# Fitting a two-helix minibinder to PtsN

How does a small protein cover a surface that is both oily and charged? This site on PtsN, a phosphotransferase IIA-like nitrogen-regulatory protein from Undibacterium, mixes hydrophobic side chains with charged groups and exposed loop backbone. A binder must bury the nonpolar parts without stranding the polar ones.

Target sequence: MNSFSKYLYPENILLNLCVEDKTQALVHIAALLEKQHQIDRGLIWGSLCAREKLGSTALGKGVALPHAQISALHHPMMVYASLATPIDFDSPDGLLVTELFVLLFPKERMDEHLQLLADVAGFVCDLPSRKRLCAAKDIESVLENFASWSIAPVST

Starting binder, 68 residues: QLSIEELDLLLIEALRKAMEASYEAEAKIESSGISEEEKEELIKKANARNSRMLQEMLKSIADQAKNQ

Backbone model:
């Protein structure tokens, strides 16, 4: 059973986002979350930037996982963004980033935070799933691709 | 004893290695002369192996986080 797709709301899906660099991308995401979920944009932007300063969240192959603990949250929250033009995200493979999987966590439960990051990365590492996601042209298709991931039969 | 920030950075590095391994395996399989059915099976096996490795790393990191 997929543990993360329930944290991705339709209003948090940005297709073909037009931004010039990492700063603009994170500012846009913070503004989106303030508008849609009434979370202070300064808190979101500041926390995401502080995490990036510790070391890039780019995984390589055009993917980044910006993430941070947000004290105002009571449950995890995700943003998915596909970028109209690739941007520099200090990726370890030197490639530009085309997709952002943003993960915001409540202050406590660090083990759940790490598990959620790993679960989302597993989705991105599944190349058939990522190819379907990259081909998605509307919000409904993005939600379906997220919801269908990691549906493995329970052997019991 | 590692801080929460250090555990996060270790997880990101493990995820980078898994991403590289997954894409490298697909590139090798796609360039092979085997059938598309065989390619799908091999990609599935590679992804399962990577998933197992990630879960083992996560378990180790999560144990360290609980001891914080």
């Amino acid at each position: 059973m997929n543990s993360f797709s329930k944290y991705l709301y339709p209003e948090n899906i940005l297709l073909n986002l037009c931004v010039e660099d990492k700063t603009q991308a994170l500012v846009h995401i913070a503004a989106l979350l303030e508008k849609q979920h009434q979370i202070d944009r300064g808190l979101i932007w500041g926390s995401l930037c502080a995490r990036e300063k510790l070391g890039s969240t780019a995984l390589g192959k055009g993917v980044a996982l910006p993430h941070a603990q947000i004290s105002a949250l009571h449950h995890p929250m995700m943003v998915y963004a596909s970028l109209a033009t690739p941007i520099d995200f200090d990726s370890p493979d030197g490639l530009l980033v085309t997709e952002l999987f943003v993960l915001l966590f409540p202050k406590e439960r660090m083990d759940e935070h790490l598990q959620l990051l790993a679960d989302v990365a597993g989705f991105v590492c599944d190349l058939p799933s990522r190819k379907r996601l990259c081909a998605a042209k509307d919000i409904e298709s993005v939600l379906e691709n997220f919801a269908s991931w990691s549906i493995a039969p329970v052997s019991t | 004893q590692l801080s929460i920030e250090e555990l996060d950075l270790l997880l990101i590095e493990a995820l980078r290695k898994a991403m590289e391994a997954s894409y490298e395996a697909e590139a090798k399989i796609e360039s092979s002369g085997i059938s598309e059915e065989e390619k799908e099976e091999l990609i599935k096996k590679a992804n399962a192996r990577n998933s197992r490795m990630l879960q083992e790393m996560l378990k180790s990191i999560a144990d360290q986080a609980k001891n914080q």

Every structure and outcome here reflects a computer prediction of the interface, not a laboratory measurement. Each variant mutates the working design, the best binder so far, and is compared with it.

## 1. Positions 8, 12, 23 and 26

Is predicted binding worse or better with aspartate 8 to glutamine, isoleucine 12 to arginine, tyrosine 23 to phenylalanine and glutamate 26 to methionine?

Prediction: Far worse, with no reliable pose. In the starting binder's first helix, Asp8 pairs with target Arg51 and His67, while Ile12 rests on target Leu59 and His67. Removing a negative charge and adding a positive one nearby may repel Arg51, though no mutation is tested alone.

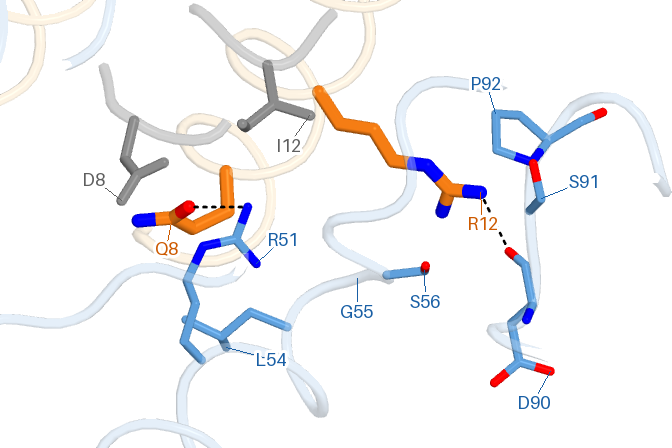
Isoleucine 12 to arginine and aspartate 8 to glutamine near target Arg51, Leu54 and Ser56, with old side chains gray, new ones orange and target residues blue. In every panel, a dashed line is a polar contact in that particular model; the description keeps to bonds found in a majority of the models.

## 2. Positions 26, 47, 51 and 54

Do glutamate 26 to asparagine, asparagine 47 to alanine, serine 51 to phenylalanine and leucine 54 to isoleucine improve predicted binding?

Prediction: Yes, and all four enter the working design. Two idle positions on the second helix engage: Phe51 meets target Trp149 and Ile151, and Ile54 meets target Ala118. This added nonpolar burial may outweigh position 47's lost hydrogen bond to target Asp126. Position 26 stays against target Leu127.

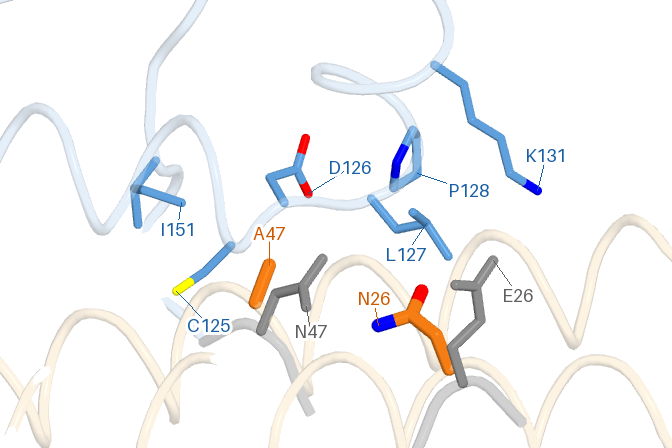
Glutamate 26 to asparagine and asparagine 47 to alanine near target Asp126, Leu127 and Ile151.

## 3. Position 51

Should the phenylalanine 51 to methionine variant be considered a predicted downgrade?

Prediction: No, essentially a lateral move. Methionine leaves target Trp149 and Ile151 for Asp119, suggesting that the ring's particular contacts are dispensable. The working design keeps Phe51.

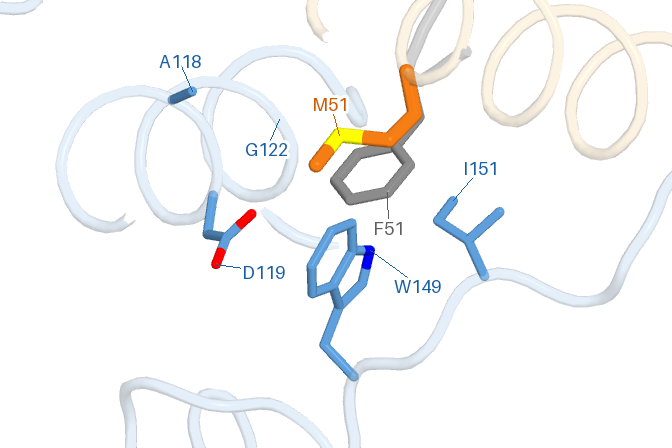
Phenylalanine 51 to methionine beside target Asp119, Trp149 and Ile151.

## 4. Position 58

Is modelled binding worse or better with leucine 58 to arginine?

Prediction: Better, so Arg58 is carried forward. On the second helix, arginine preserves leucine's contacts with target Leu114 and Gln115, reaches Ala118 and hydrogen-bonds to Gln115. A long carbon stem with a polar tip plausibly suits this mixed patch. Binder Asp8 also gains a hydrogen bond to target His113.

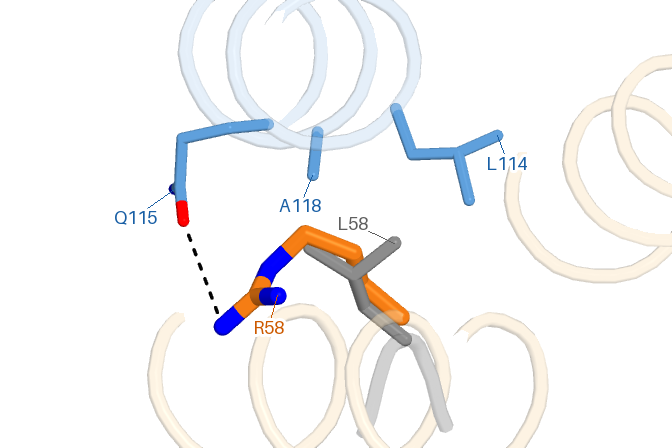
Leucine 58 to arginine beside target Leu114, Gln115 and Ala118.

## 5. Positions 8, 19, 26 and 58

Do aspartate 8 to arginine, methionine 19 to tyrosine, asparagine 26 to tryptophan and arginine 58 to tyrosine improve predicted binding?

Prediction: No, they make it far worse, and the binder has no dependable placement. Reversing the charge of binder Asp8 could turn its salt bridge with target Arg51 into repulsion. The new rings might also crowd the interface, for instance where binder Met19 lies against target Val63 and Val124.

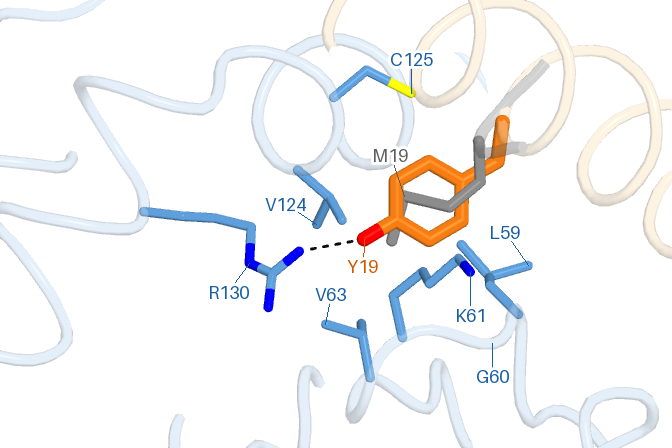
Methionine 19 to tyrosine among target Lys61, Val63, Val124 and Cys125.

## 6. Positions 15, 19, 23 and 65

Is the variant with leucine 15 to phenylalanine, methionine 19 to leucine, tyrosine 23 to isoleucine and alanine 65 to glutamine a predicted downgrade?

Prediction: Yes, a large one. Phe15 touches more of the target, adding Leu59, Leu65 and Ala118, but its bulk may unsettle the first helix. Position 19 loses target Lys61 and Val63, position 23 loses its hydrogen bonds, and Gln65 leaves target Met110. The blame cannot be divided.

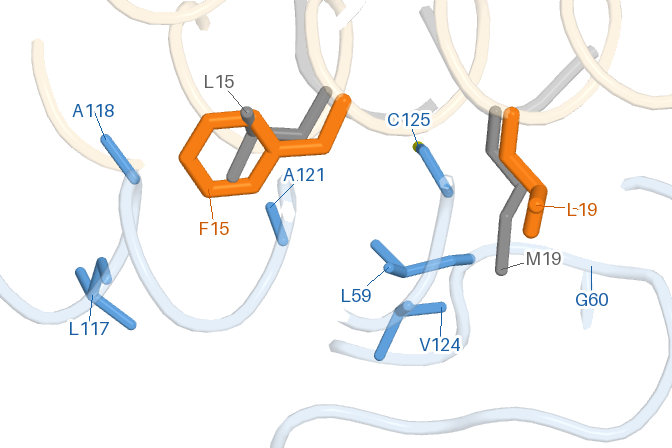
Methionine 19 to leucine and leucine 15 to phenylalanine near target Leu59, Leu117, Ala121 and Val124.

## 7. Position 62

Is predicted binding worse or better with alanine 62 to leucine?

Prediction: Neither; it is about unchanged. Late in the second helix, alanine only grazes target Met110, Asp111 and Leu114, whereas leucine settles against them. The contacts do not explain why this brings no gain. Binder Ala62 stays.

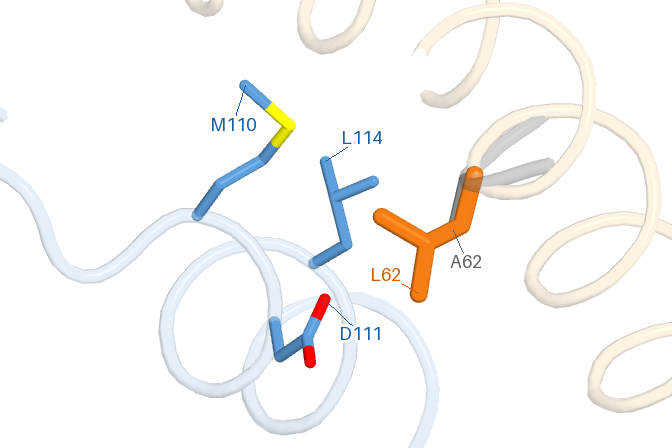
Alanine 62 to leucine beside target Met110, Asp111 and Leu114.

## 8. Position 23

Does tyrosine 23 to phenylalanine improve computed binding?

Prediction: No, it's roughly neutral, and Tyr23 is retained. Removing the hydroxyl ends hydrogen bonds to target Arg130 and the Val124 backbone, while the ring still lies on Lys61 and Leu127. Those bonds may merely repay the cost of taking the hydroxyl out of water.

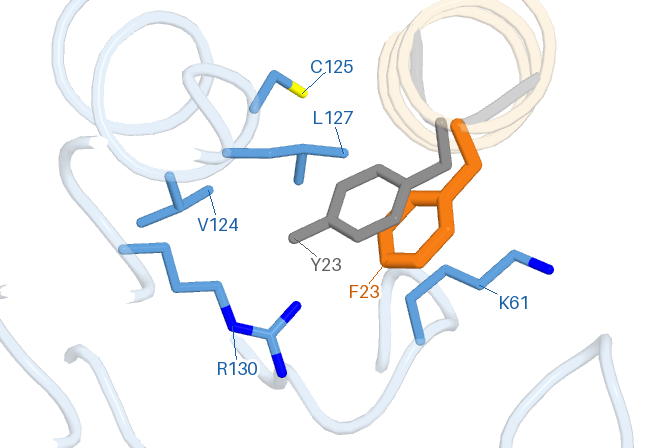
Tyrosine 23 to phenylalanine near target Lys61, Val124, Leu127 and Arg130.

## 9. Positions 12, 51, 54 and 58

Should isoleucine 12 to valine, phenylalanine 51 to threonine, isoleucine 54 to proline and arginine 58 to lysine together count as a predicted downgrade?

Prediction: Yes. Val12 only brushes the target, and Thr51 loses target Gly122 and Ile151, although Lys58 preserves arginine's contacts. Pro54 touches target Ala118, Ala121 and Gly122, but proline lacks the backbone hydrogen a helix needs, making it a plausible culprit.

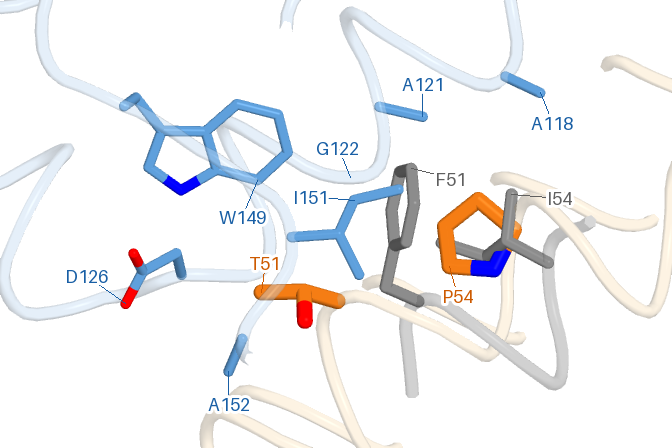
Phenylalanine 51 to threonine and isoleucine 54 to proline near target Ala118, Gly122 and Trp149.

## 10. Position 16

Is modelled binding worse or better with arginine 16 to glutamine?

Prediction: Neither. From the first helix, arginine hydrogen-bonds to the target's loop backbone at Ser56 and Ala58. Glutamine keeps the Ala58 bond and the packing against target Leu59 and Pro92, so positive charge seems unnecessary. The working design keeps Arg16.

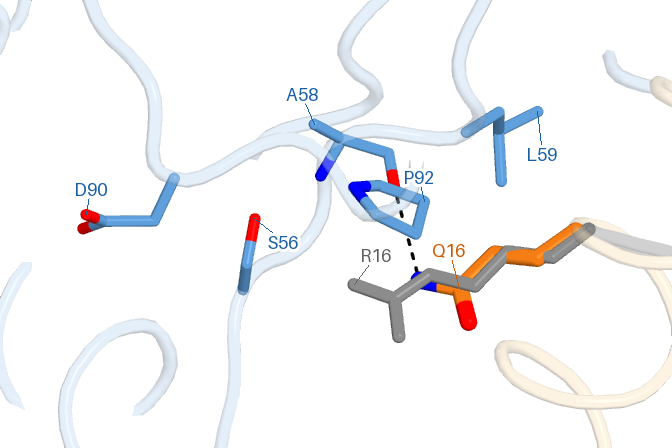
Arginine 16 to glutamine beside target Ser56, Ala58, Leu59 and Pro92.

## 11. Positions 11, 19, 23 and 65

Do leucine 11 to phenylalanine, methionine 19 to alanine, tyrosine 23 to phenylalanine and alanine 65 to tyrosine improve predicted binding?

Prediction: Yes, and all four are adopted. Phe11 adds target Ala118 to its contacts with Leu114 and Leu117, and Tyr65 puts a ring on target Met110. Ala19 gives up most of methionine's packing, while Phe23 shifts toward target Gly60 and Cys125. Binder Asn26 gains a hydrogen bond to that cysteine's backbone. Shrinking one side chain while enlarging others may seat the binder better, but the credit belongs to the set.

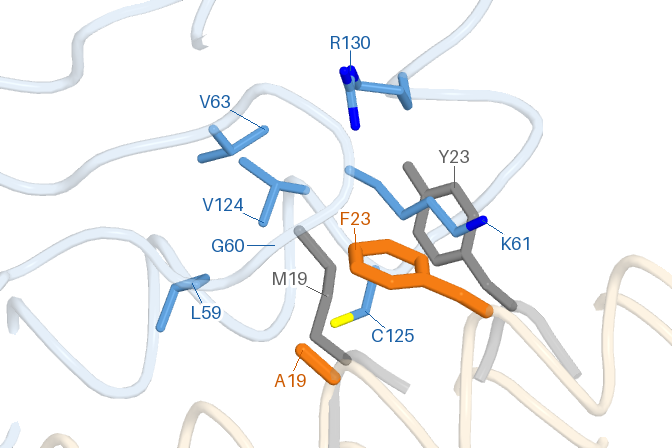
Tyrosine 23 to phenylalanine and methionine 19 to alanine near target Gly60, Lys61 and Cys125.

## 12. Positions 12, 13, 16 and 51

Is the variant with isoleucine 12 to valine, glutamate 13 to asparagine, arginine 16 to glutamine and phenylalanine 51 to glutamine a predicted downgrade?

Prediction: No, a sideways step that is not kept. Val12 loosens against target His67 and Leu117, but Gln16 makes both loop hydrogen bonds and Gln51 still reaches target Trp149 and Ile151. Position 13 has no lasting contact either way. Preserving most interactions apparently suffices.

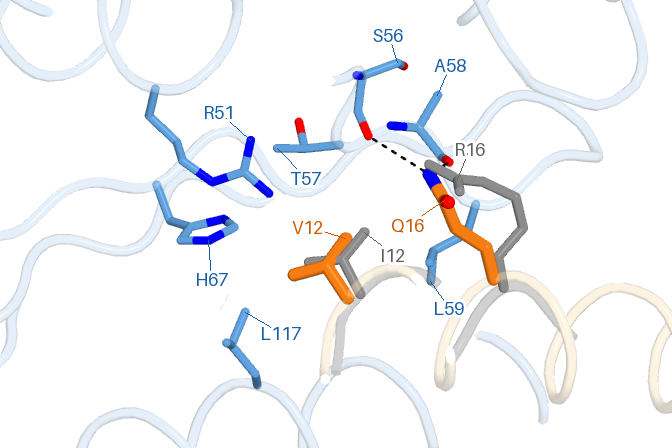
Arginine 16 to glutamine and isoleucine 12 to valine near target Ser56, Ala58, His67 and Leu117.

## 13. Position 19

Is predicted binding worse or better with alanine 19 to serine?

Prediction: Neither, so Ala19 remains. Both small side chains just skim target Leu59 and Cys125, and the hydroxyl finds no partner. A few contacts elsewhere lapse, including binder Asn26's hydrogen bond, without evident cost.

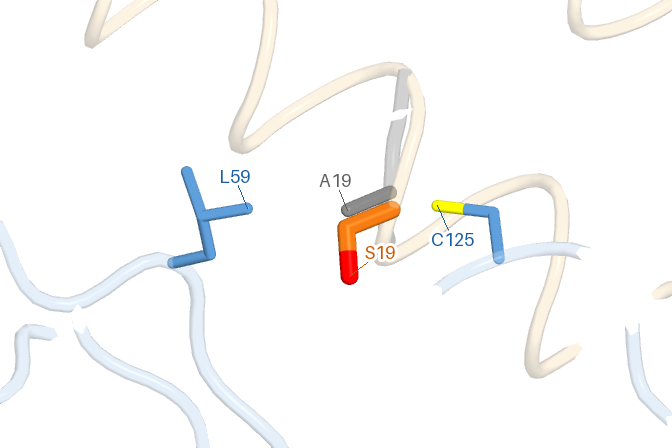
Alanine 19 to serine near target Leu59 and Cys125.

## 14. Position 57

Does methionine 57 to alanine improve modelled binding?

Prediction: No, it's roughly neutral. Neither side chain consistently reaches the target from the second helix, and both suit helices, which probably explains the indifference. Binder Met57 stays.

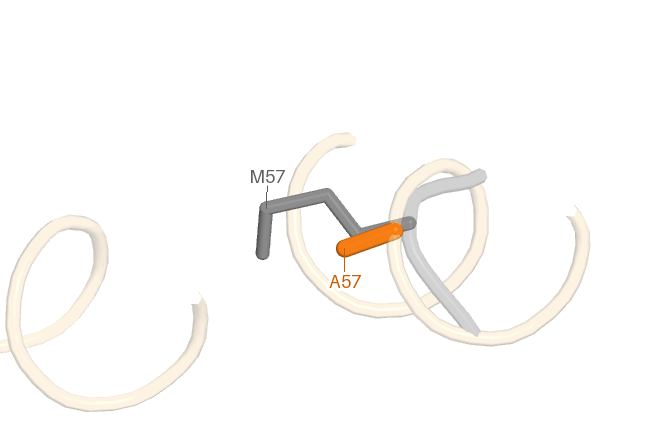
Methionine 57 to alanine, with no target residue close enough to draw.

## 15. Positions 12, 16, 58 and 65

Should isoleucine 12 to leucine, arginine 16 to lysine, arginine 58 to glycine and tyrosine 65 to valine together be considered a predicted downgrade?

Prediction: Yes, a severe one. Leu12 trades target Leu117 for Thr57, Lys16 loses target Ala58 and Pro92, and Val65 no longer holds target Met110. Gly58 forfeits the hydrogen bond to target Gln115 and may weaken its own helix. The losses on both helices probably add up.

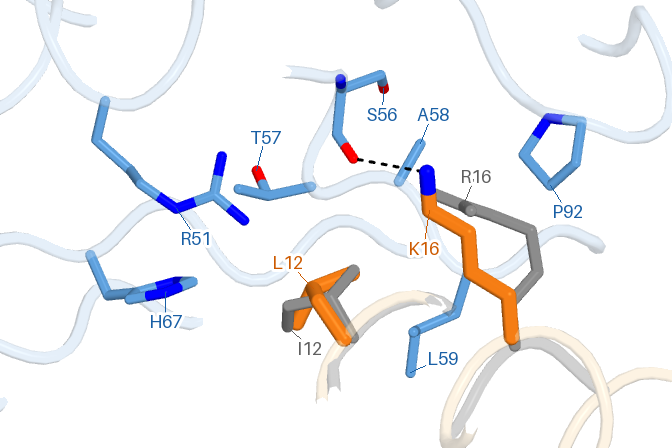
Arginine 16 to lysine and isoleucine 12 to leucine near target Thr57, Ala58, His67 and Pro92.

## 16. Positions 12, 48, 55 and 65

Is computed binding worse or better with isoleucine 12 to serine, alanine 48 to glutamate, glutamine 55 to threonine and tyrosine 65 to phenylalanine?

Prediction: Worse. Ser12 hydrogen-bonds to target Arg51 but abandons His67 and Leu117, and binder Arg16 loses both loop bonds, which together may explain the decline. Glu48 picks up target Ala152, Thr55 loses glutamine's faint contacts, and Phe65 keeps target Met110.

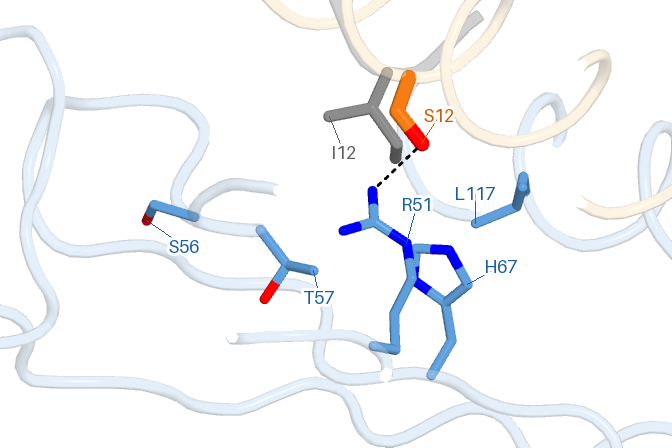
Isoleucine 12 to serine near target Arg51, His67 and Leu117.

## 17. Positions 30, 58, 62 and 66

Do glutamate 30 to aspartate, arginine 58 to tyrosine, alanine 62 to valine and lysine 66 to isoleucine improve predicted binding?

Prediction: No, they make it much worse. Two salt bridges disappear, from position 30 to target Lys131 and from position 66 to target Asp111. Tyr58 swaps the bond with target Gln115 for one to the Asp111 backbone. Val62 and Ile66 also press on that aspartate, and surrounding a charge with hydrocarbon is probably costly.

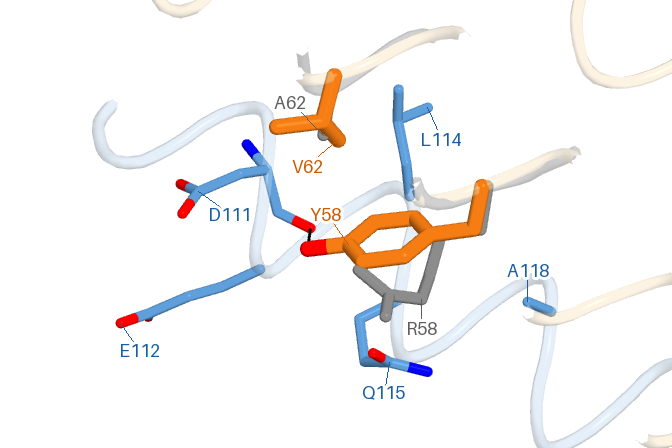
Arginine 58 to tyrosine and alanine 62 to valine near target Asp111, Leu114 and Gln115.

## 18. Positions 9, 11, 12 and 51

Is the variant with leucine 9 to isoleucine, phenylalanine 11 to leucine, isoleucine 12 to leucine and phenylalanine 51 to methionine a predicted downgrade?

Prediction: Yes. Ile9 keeps target Leu54, and Met51, neutral alone earlier, still touches target Trp149 and Ile151. However, Leu11 loses target Ala118, and Leu12 leaves target His67 and Leu117 for Thr57. All the side chains remain hydrophobic, so shape is the likelier issue.

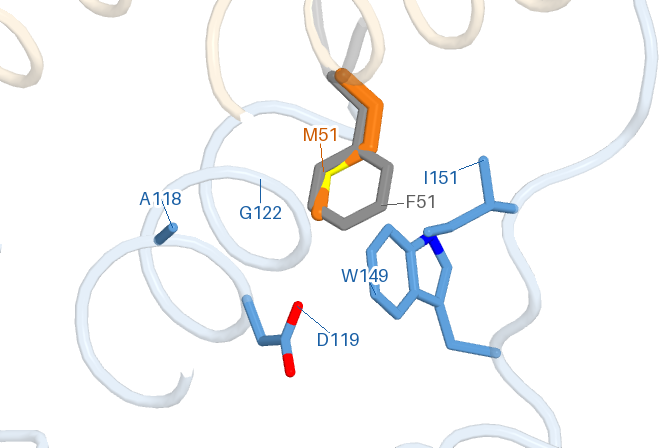
Phenylalanine 51 to methionine beside target Asp119, Gly122, Trp149 and Ile151.

## What does this target want from a binder?

The best design is variant 11, which also carries the mutations of variants 2 and 4. It is predicted to bind far better than the start, with a confidently modelled interface.

Final sequence: QLSIEELDLLFIEALRKAAEASFEANAKIESSGISEEEKEELIKKAAARNFRMIQEMRKSIADQYKNQ

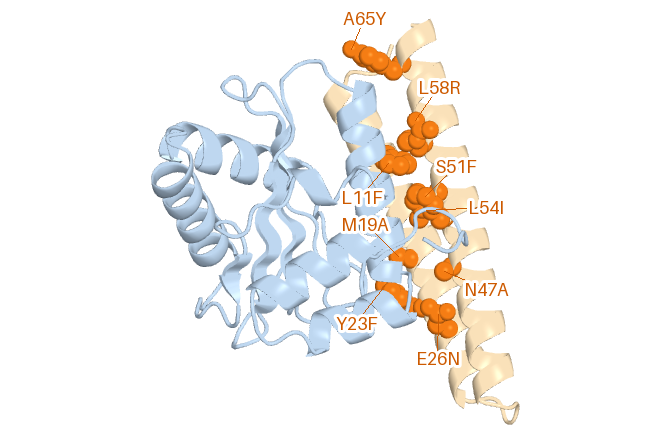
The final complex, with the target pale blue, the binder pale orange and side chains that differ from the start as orange spheres.

The predictions favor nonpolar cover for the target helix bearing Leu114, Leu117, Ala118 and Ala121, supplied by binder Phe11, Ile12, Leu15 and Ile54. Position 12 appears to suit a beta-branched hydrophobic residue. A ring at 65 covers target Met110, while 51, beside target Trp149 and Ile151, accepts phenylalanine, methionine or glutamine. Small residues suffice at 19, alongside binder Phe23.

Around this core, they favor matched polar groups: binder Asp8 at target Arg51, His67 and His113, arginine or glutamine at 16 for the loop backbone, and binder Glu30 and Lys66 opposite target Lys131 and Asp111. Binder Arg58, bonded to target Gln115, is the only mutation shown to help alone.

The patterns to avoid come from combined mutations, so each remains an inference: losing the acid at 8, adding bulk at 15 or 19, placing leucine or a polar residue at 12, putting proline or glycine in the second helix, and replacing salt bridges with hydrophobic contacts.